# Reading a Nanobody Interface with a BrnT Family Toxin

An arginine stands out on one loop of our target, a BrnT family toxin. Its charged side chain lies beside a nonpolar proline and valine, so a binder meets two kinds of chemistry in a small space. All structures and binding outcomes here are computed, not measured.

Target sequence: MRPKHCLIDKGSSMAYIADMEFEWDETKNEACLRERGFDFAYVLKAFVDPDRLVRKDHRWDYGEDRFQLMGVVEERVFVVIYTVRKRAVRIISARKANSREVTQYENNASES

Starting nanobody: DVQLVESGGGLVQAGGSLRLSCAASGFTINENVMYWGRQAPGKGREWVSGILVDFNIIAYASSVKGRFTISRDNAKNTLYLQMNNLKPEDTALYYCARDQGLGNIQLYWGQGTQVTVSS

Backbone model:
Amino acid sequence: MRPKHCLIDKGSSMAYIADMEFEWDETKNEACLRERGFDFAYVLKAFVDPDRLVRKDHRWDYGEDRFQLMGVVEERVFVVIYTVRKRAVRIISARKANSREVTQYENNASES
Amino acid sequence: DVQLVESGGGLVQAGGSLRLSCAASGFTINENVMYWGRQAPGKGREWVSGILVDFNIIAYASSVKGRFTISRDNAKNTLYLQMNNLKPEDTALYYCARDQGLGNIQLYWGQGTQVTVSS
């Protein structure tokens, strides 16, 4: 693990990338699993996608920047909303991409 | 100094297997997203597989899924690609890469190892 310890471990399924931790609201995670059939840990594979698209979220929520990632997990494009903190990536929400978003993802990947 | 050194390439008959290695130095692979990519003659670079090492979060390109397996040995700081059922279309220069970021991808690539699959 990121030096074998997680400073923000809440006893749940935390994951790490490159000196960062993944974190999320467990109630939202459980709701996502119940309502959409996947949890936030499942979509972390989207961060491994070298063709992922990341952009700043349009919403003008003025505390901290939010980012939108479009990336593939098991041949399906997902949209993950996250924010970056000092030593953590906080997953805010996740869903399957709609057809317009899939087209946008595919156009960018073919140009890479 | 960050270094990635690929090895294990060679000439192999179609249907055969090869195992590629990527020895890393100057950083610990545990803390990174690591990739295998490849480039066939006259074509652009194609990603093959990736792993978020500490969490064993693994993804494959559809063209290699079921035939290739990414793995690592953290004690040796080394990434591997087991390639089975090789096809002439797999002929390429194979690279490993390190991604330091979570935003848009920022890759540091190795020099590559040649894989040639004869029919």

Numbering runs sequentially along each chain and follows no antibody scheme. Mutations are always in the nanobody, and each design is built on and compared with the incumbent, the best design so far.

## The loops facing target Val48 and Arg52

Basically, p.Gly50Trp pushes predicted binding downward. This CDR2 glycine only grazes target Val48. The variant cannot be placed reliably, but a plausible reading is that an indole ring finds no room here.

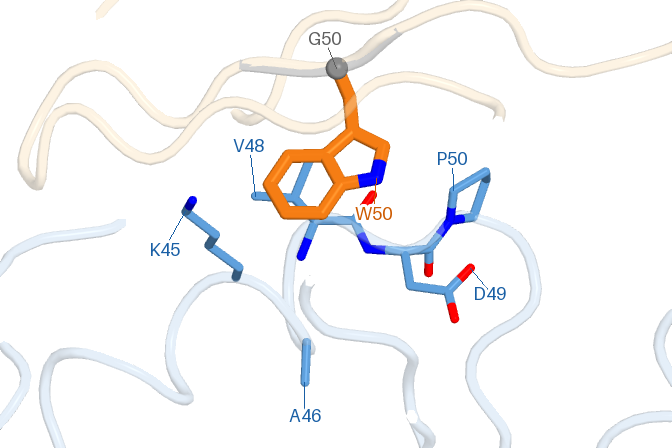
p.Gly50Trp is overlaid on the incumbent's pose near target Val48 and Pro50, with the old residue gray, the new orange and the target's blue. These views use one predicted model apiece and draw its polar contacts as dashes; only those that persist from model to model count as bonds in the text.

The outcome of p.Gly101Asp is a predicted loss of binding. The CDR3 glycine lightly touches target Arg52, and the aspartate's position is uncertain. A nearby arginine does not guarantee that an acid will help.

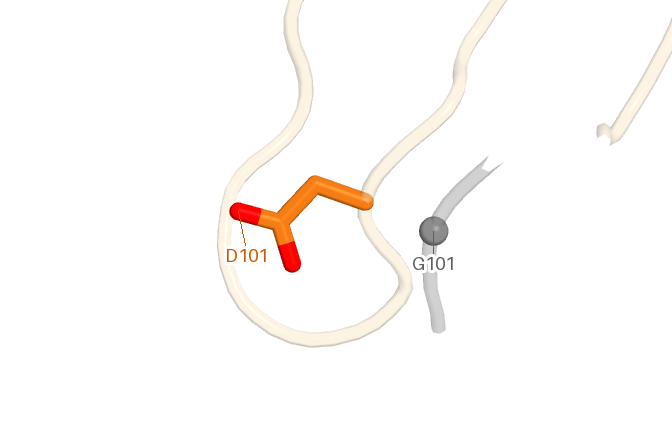
p.Gly101Asp appears with no target residue close enough to draw.

For p.Leu52Ser + p.Phe55Leu + p.Gly103Thr, computed binding decreases. In the incumbent, Leu52 rests against target Ile17 and Val48, Phe55 covers target Ala15 through Ile17, and the Gly103 backbone hydrogen-bonds to target Arg52. Lost nonpolar surface may matter, but with no dependable pose and simultaneous changes, we cannot assign blame.

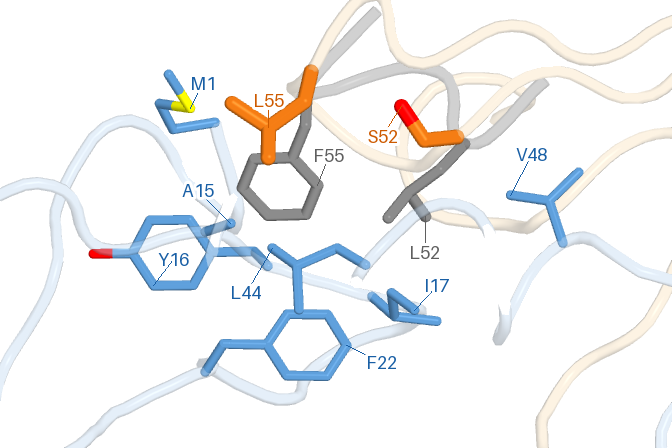
p.Leu52Ser + p.Phe55Leu is overlaid on the incumbent's pose near target Tyr16, Ile17 and Val48.

Back in CDR3, p.Gly101Glu pushes predicted binding downward. No trustworthy pose shows whether the longer acid reaches target Arg52, but both acids now fare worse than glycine.

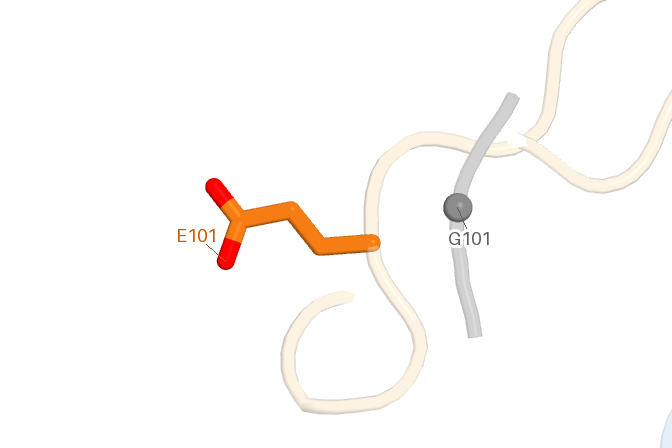
p.Gly101Glu is shown without target residues, none being within drawing range.

The outcome of p.Gly101Leu is no real change in predicted binding, so the incumbent stays. Leucine's contacts are also unresolved, yet its tolerance suggests that the acids suffer for their charge more than their size.

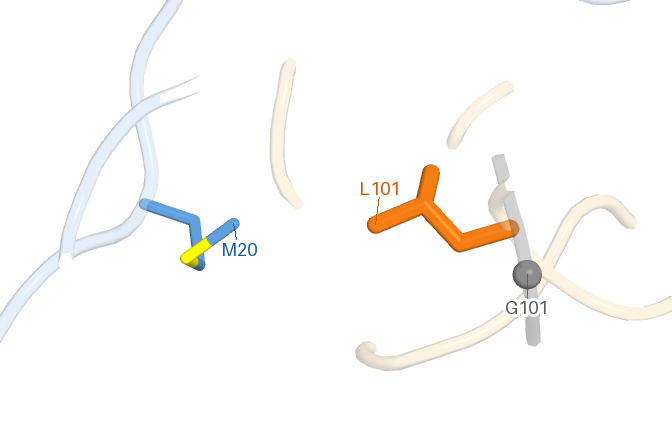
p.Gly101Leu is shown with target Met20.

With p.Tyr35Val, modelled binding falls. This CDR1 tyrosine lies against target Val48 and Pro50 and hydrogen-bonds to the target's Val48 backbone and Arg52. The variant's geometry is uncertain, but valine has neither the reach nor the hydroxyl to do the same work.

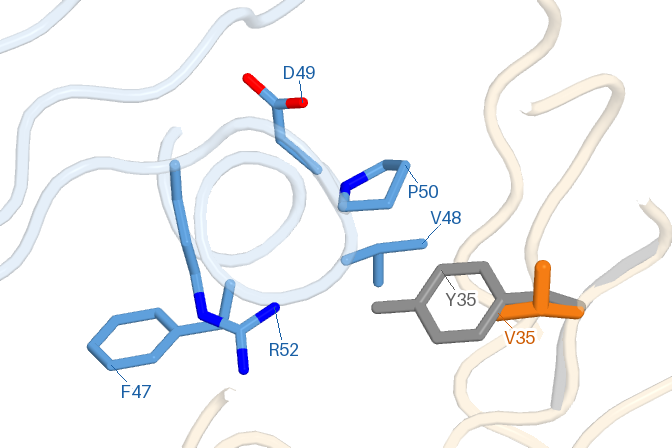
p.Tyr35Val is laid onto the incumbent's pose beside target Val48, Pro50 and Arg52.

## The nonpolar surface around target Ile17

Together, p.Asn32Phe + p.Leu52Val + p.Ile57Leu push predicted binding down. Binder Asn32 has no steady partner, Leu52 meets target Ile17 and Val48, and Ile57 leans on target Leu44 and Lys45. Altered branching may spoil the fit, though no reliable pose emerges and no mutation is isolated.

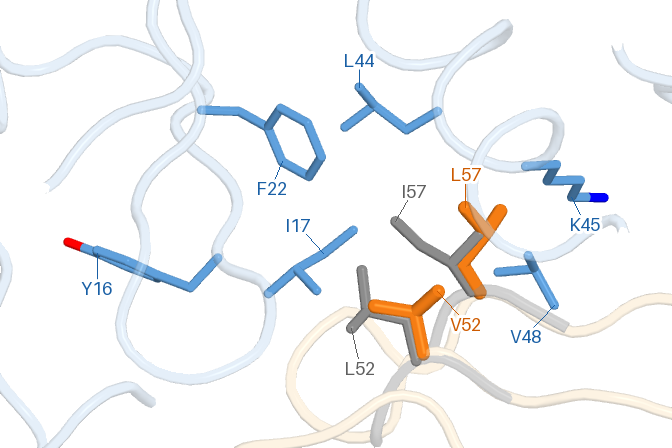
p.Leu52Val + p.Ile57Leu is overlaid on the incumbent's pose near target Ile17, Leu44, Lys45 and Val48.

The outcome of p.Leu52Asp is a loss of computed binding. We lack a credible new pose, but a carboxylate between target Ile17 and Val48 would probably shed water without gaining a polar partner.

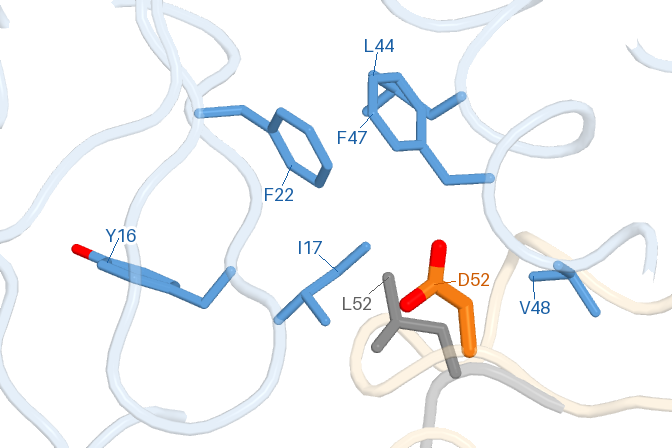
p.Leu52Asp is laid onto the incumbent's pose beside target Ile17 and Val48.

For p.Leu102Asp, the predicted change in binding is a decrease. This CDR3 leucine nestles against target Ile17 and Val89. The aspartate cannot be located with confidence, and the likely problem is again charge on an oily surface.

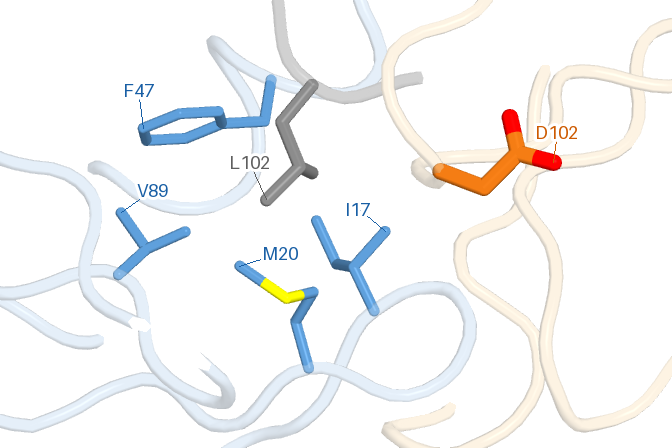
p.Leu102Asp is overlaid on the incumbent's pose near target Ile17, Phe47 and Val89.

Basically, p.Tyr35Phe + p.Phe55Val + p.Leu102Asn sends expected binding downward. The binder gives up its hydrogen-bonding hydroxyl at 35, its ring at 55 and its nonpolar side chain at 102. Any of these could contribute, and there is no settled pose to consult.

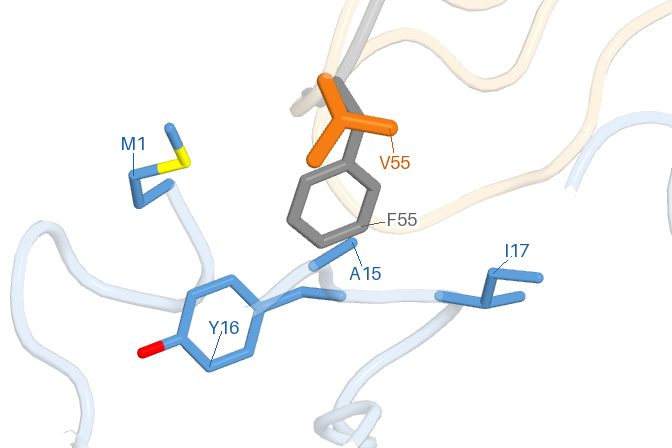
p.Phe55Val is laid onto the incumbent's pose beside target Ala15, Tyr16 and Ile17.

## The target's N-terminal stretch and Pro50

The outcome of p.Glu31Tyr is weaker predicted binding. Binder Glu31 shares a backbone-to-backbone hydrogen bond with target Ala18 and sits near the like charge of target Asp19. Removing that repulsion might seem helpful, so the old contacts do not explain the result, and the new ones are unknown.

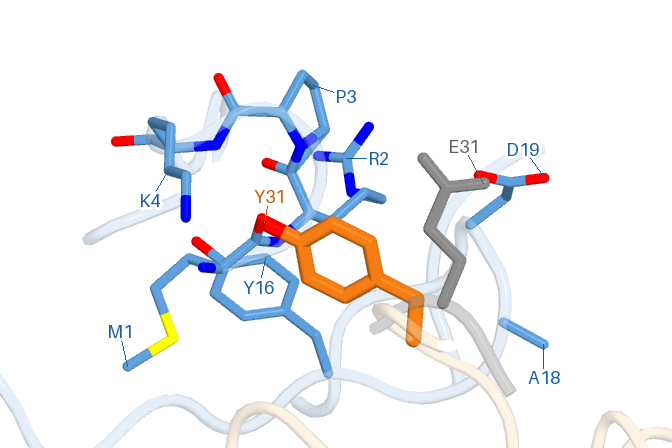
p.Glu31Tyr is overlaid on the incumbent's pose near target Arg2, Ala18 and Asp19.

With p.Ile105Tyr, computed binding decreases. The CDR3 isoleucine sits against target Pro50. A larger ring may crowd that spot, although the variant's placement is too uncertain to tell.

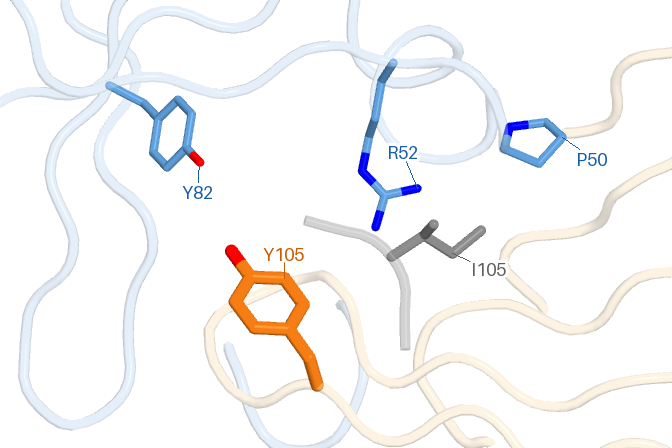
p.Ile105Tyr is laid onto the incumbent's pose beside target Pro50, Arg52 and Tyr82.

In CDR2, p.Phe55Ile pushes predicted binding downward. No firm pose results, but a branched side chain probably cannot cover target Ala15, Tyr16 and Ile17 as the flat ring does.

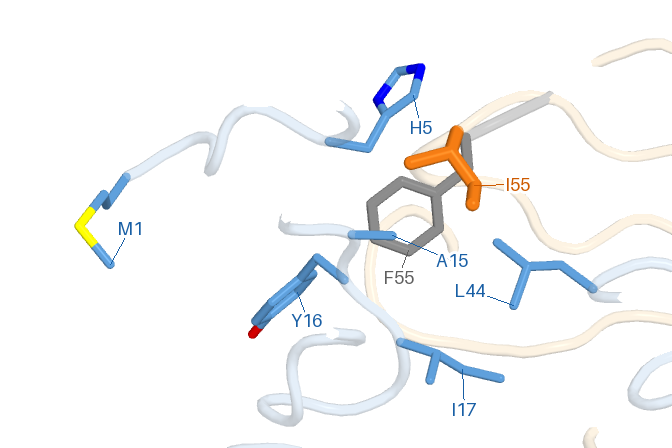
p.Phe55Ile is shown with target Ala15, Tyr16 and Ile17.

The outcome of p.Phe55Leu alone is a predicted loss of binding, again without a dependable pose. Leucine keeps the nonpolar character, so the ring's size or shape seems to matter.

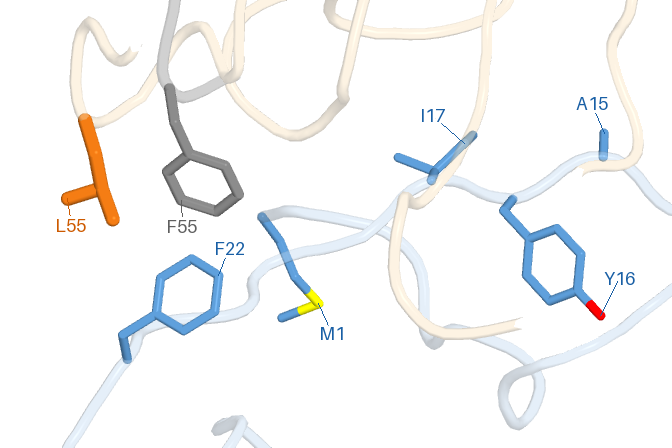
p.Phe55Leu is shown with target Tyr16, Ile17 and Phe22.

## Around target Arg52 and Asp19

For p.Asp99Ser, predicted binding increases, and this design becomes the incumbent. A salt bridge from CDR3 to target Arg52 gives way to a glancing contact, while binder Ala59 gains packing against target Val48. Perhaps the bridge does not repay the cost of stripping water from the aspartate, or the smaller serine lets the binder settle better.

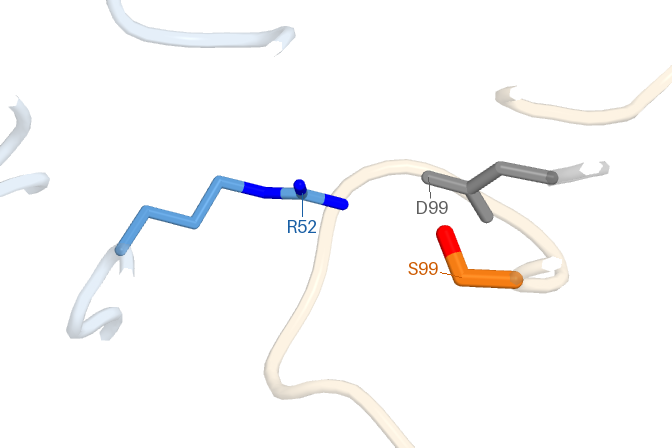
p.Asp99Ser is shown with target Arg52.

Added to that design, p.Glu31Asp + p.Val33Ile + p.Ile105Ala pushes predicted binding sharply upward, and all three are carried forward. Binder Glu31 has no steady contact by this stage, whereas Asp31 brushes target Ala18. Ile33 keeps valine's contact with target Val48 and offers an extra carbon. At binder position 105, isoleucine against target Arg52 becomes alanine against target Pro50. A snugger fit is plausible, but no single mutation can take the credit.

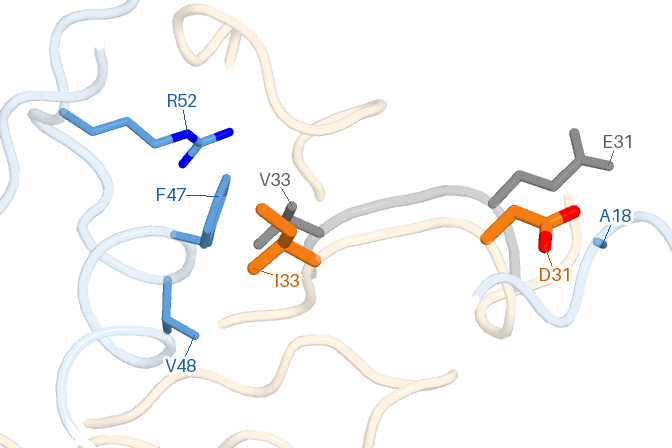
p.Glu31Asp + p.Val33Ile is shown with target Ala18, Phe47, Val48 and Arg52.

The outcome of p.Asp54Ser is a gain in predicted binding, and it joins the incumbent. The CDR2 aspartate lies close to target Asp19, whereas serine rests on target Ala18. Binder Asp31 also gains a salt bridge to target Arg2 and packing against target Cys6, and binder Phe55 gains contact with target Ile17. Relief of charge repulsion probably lets these surfaces close together.

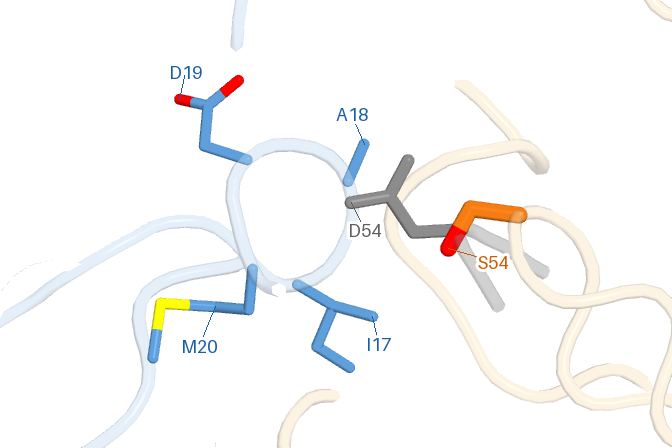
p.Asp54Ser is shown with target Ile17, Ala18 and Asp19.

With p.Tyr35Gln + p.Ile51Met + p.Phe55Leu, modelled binding decreases, and the incumbent stands. Gln35 keeps the hydrogen bond to the target's Val48 backbone and the contact with its Pro50, but loses tyrosine's packing on Val48 and bond to Arg52. Met51, like isoleucine, only skims target Val48. Phe55 spans target Ile17, Met20, Glu21 and Phe22, while Leu55 retains only Phe22.

The pose also shifts: binder Asp31 loses target Arg2 and Cys6, and binder Arg98 loses its hydrogen bond to target His5. The result agrees with p.Phe55Leu alone, though the other mutations may contribute.

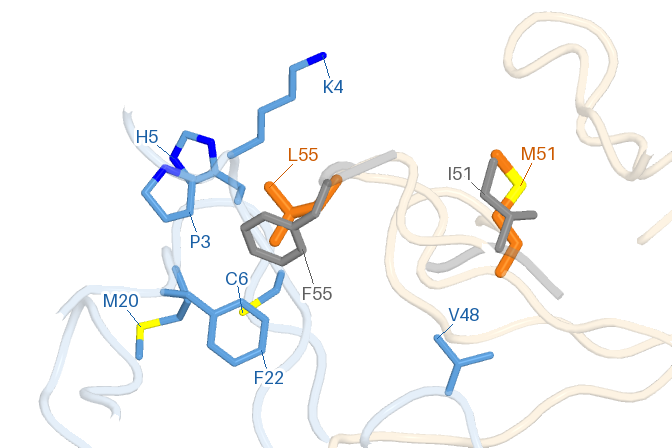
p.Ile51Met + p.Phe55Leu is shown with target His5, Met20, Phe22 and Val48.

## The interface as a whole

The best design carries p.Glu31Asp + p.Val33Ile + p.Asp54Ser + p.Asp99Ser + p.Ile105Ala, and its predicted binding is far better than the starting nanobody's.

Final sequence: DVQLVESGGGLVQAGGSLRLSCAASGFTINDNIMYWGRQAPGKGREWVSGILVSFNIIAYASSVKGRFTISRDNAKNTLYLQMNNLKPEDTALYYCARSQGLGNAQLYWGQGTQVTVSS

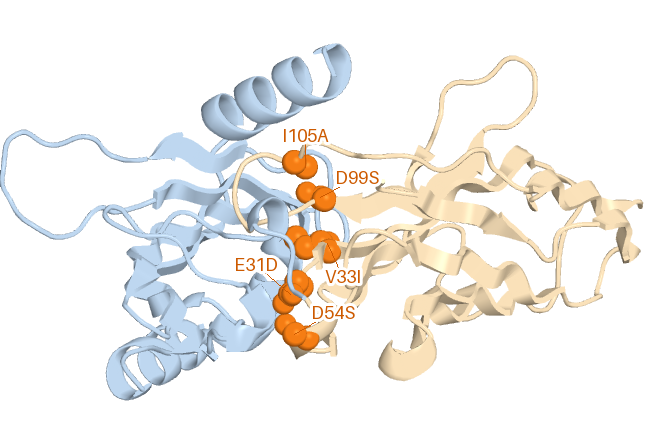
The final complex shows the target in pale blue and the binder in pale orange, with side chains that differ from the start as orange spheres.

In this confidently modelled interface, target Arg52 is held by neutral hydrogen-bond partners: binder Tyr35, Ser99 and the backbone of residues 101 to 103. The framework contributes too, with Trp47 on target Pro50, Ser62 hydrogen-bonded to target Glu75, and Lys65 in a salt bridge with target Glu74.

The predictions favor a binder with tyrosine at 35 for both packing and hydrogen bonding, an aromatic ring at 55, and leucines at 52 and 102 against target Ile17. They prefer small, neutral serine to aspartate at 54 and 99. As a group, they favor a short acid at 31, isoleucine at 33 and alanine at 105. What they disfavor is tryptophan at 50, tyrosine at 31 or 105, aliphatic replacements at 55, and negative charge at 52, 54, 99, 101 or 102.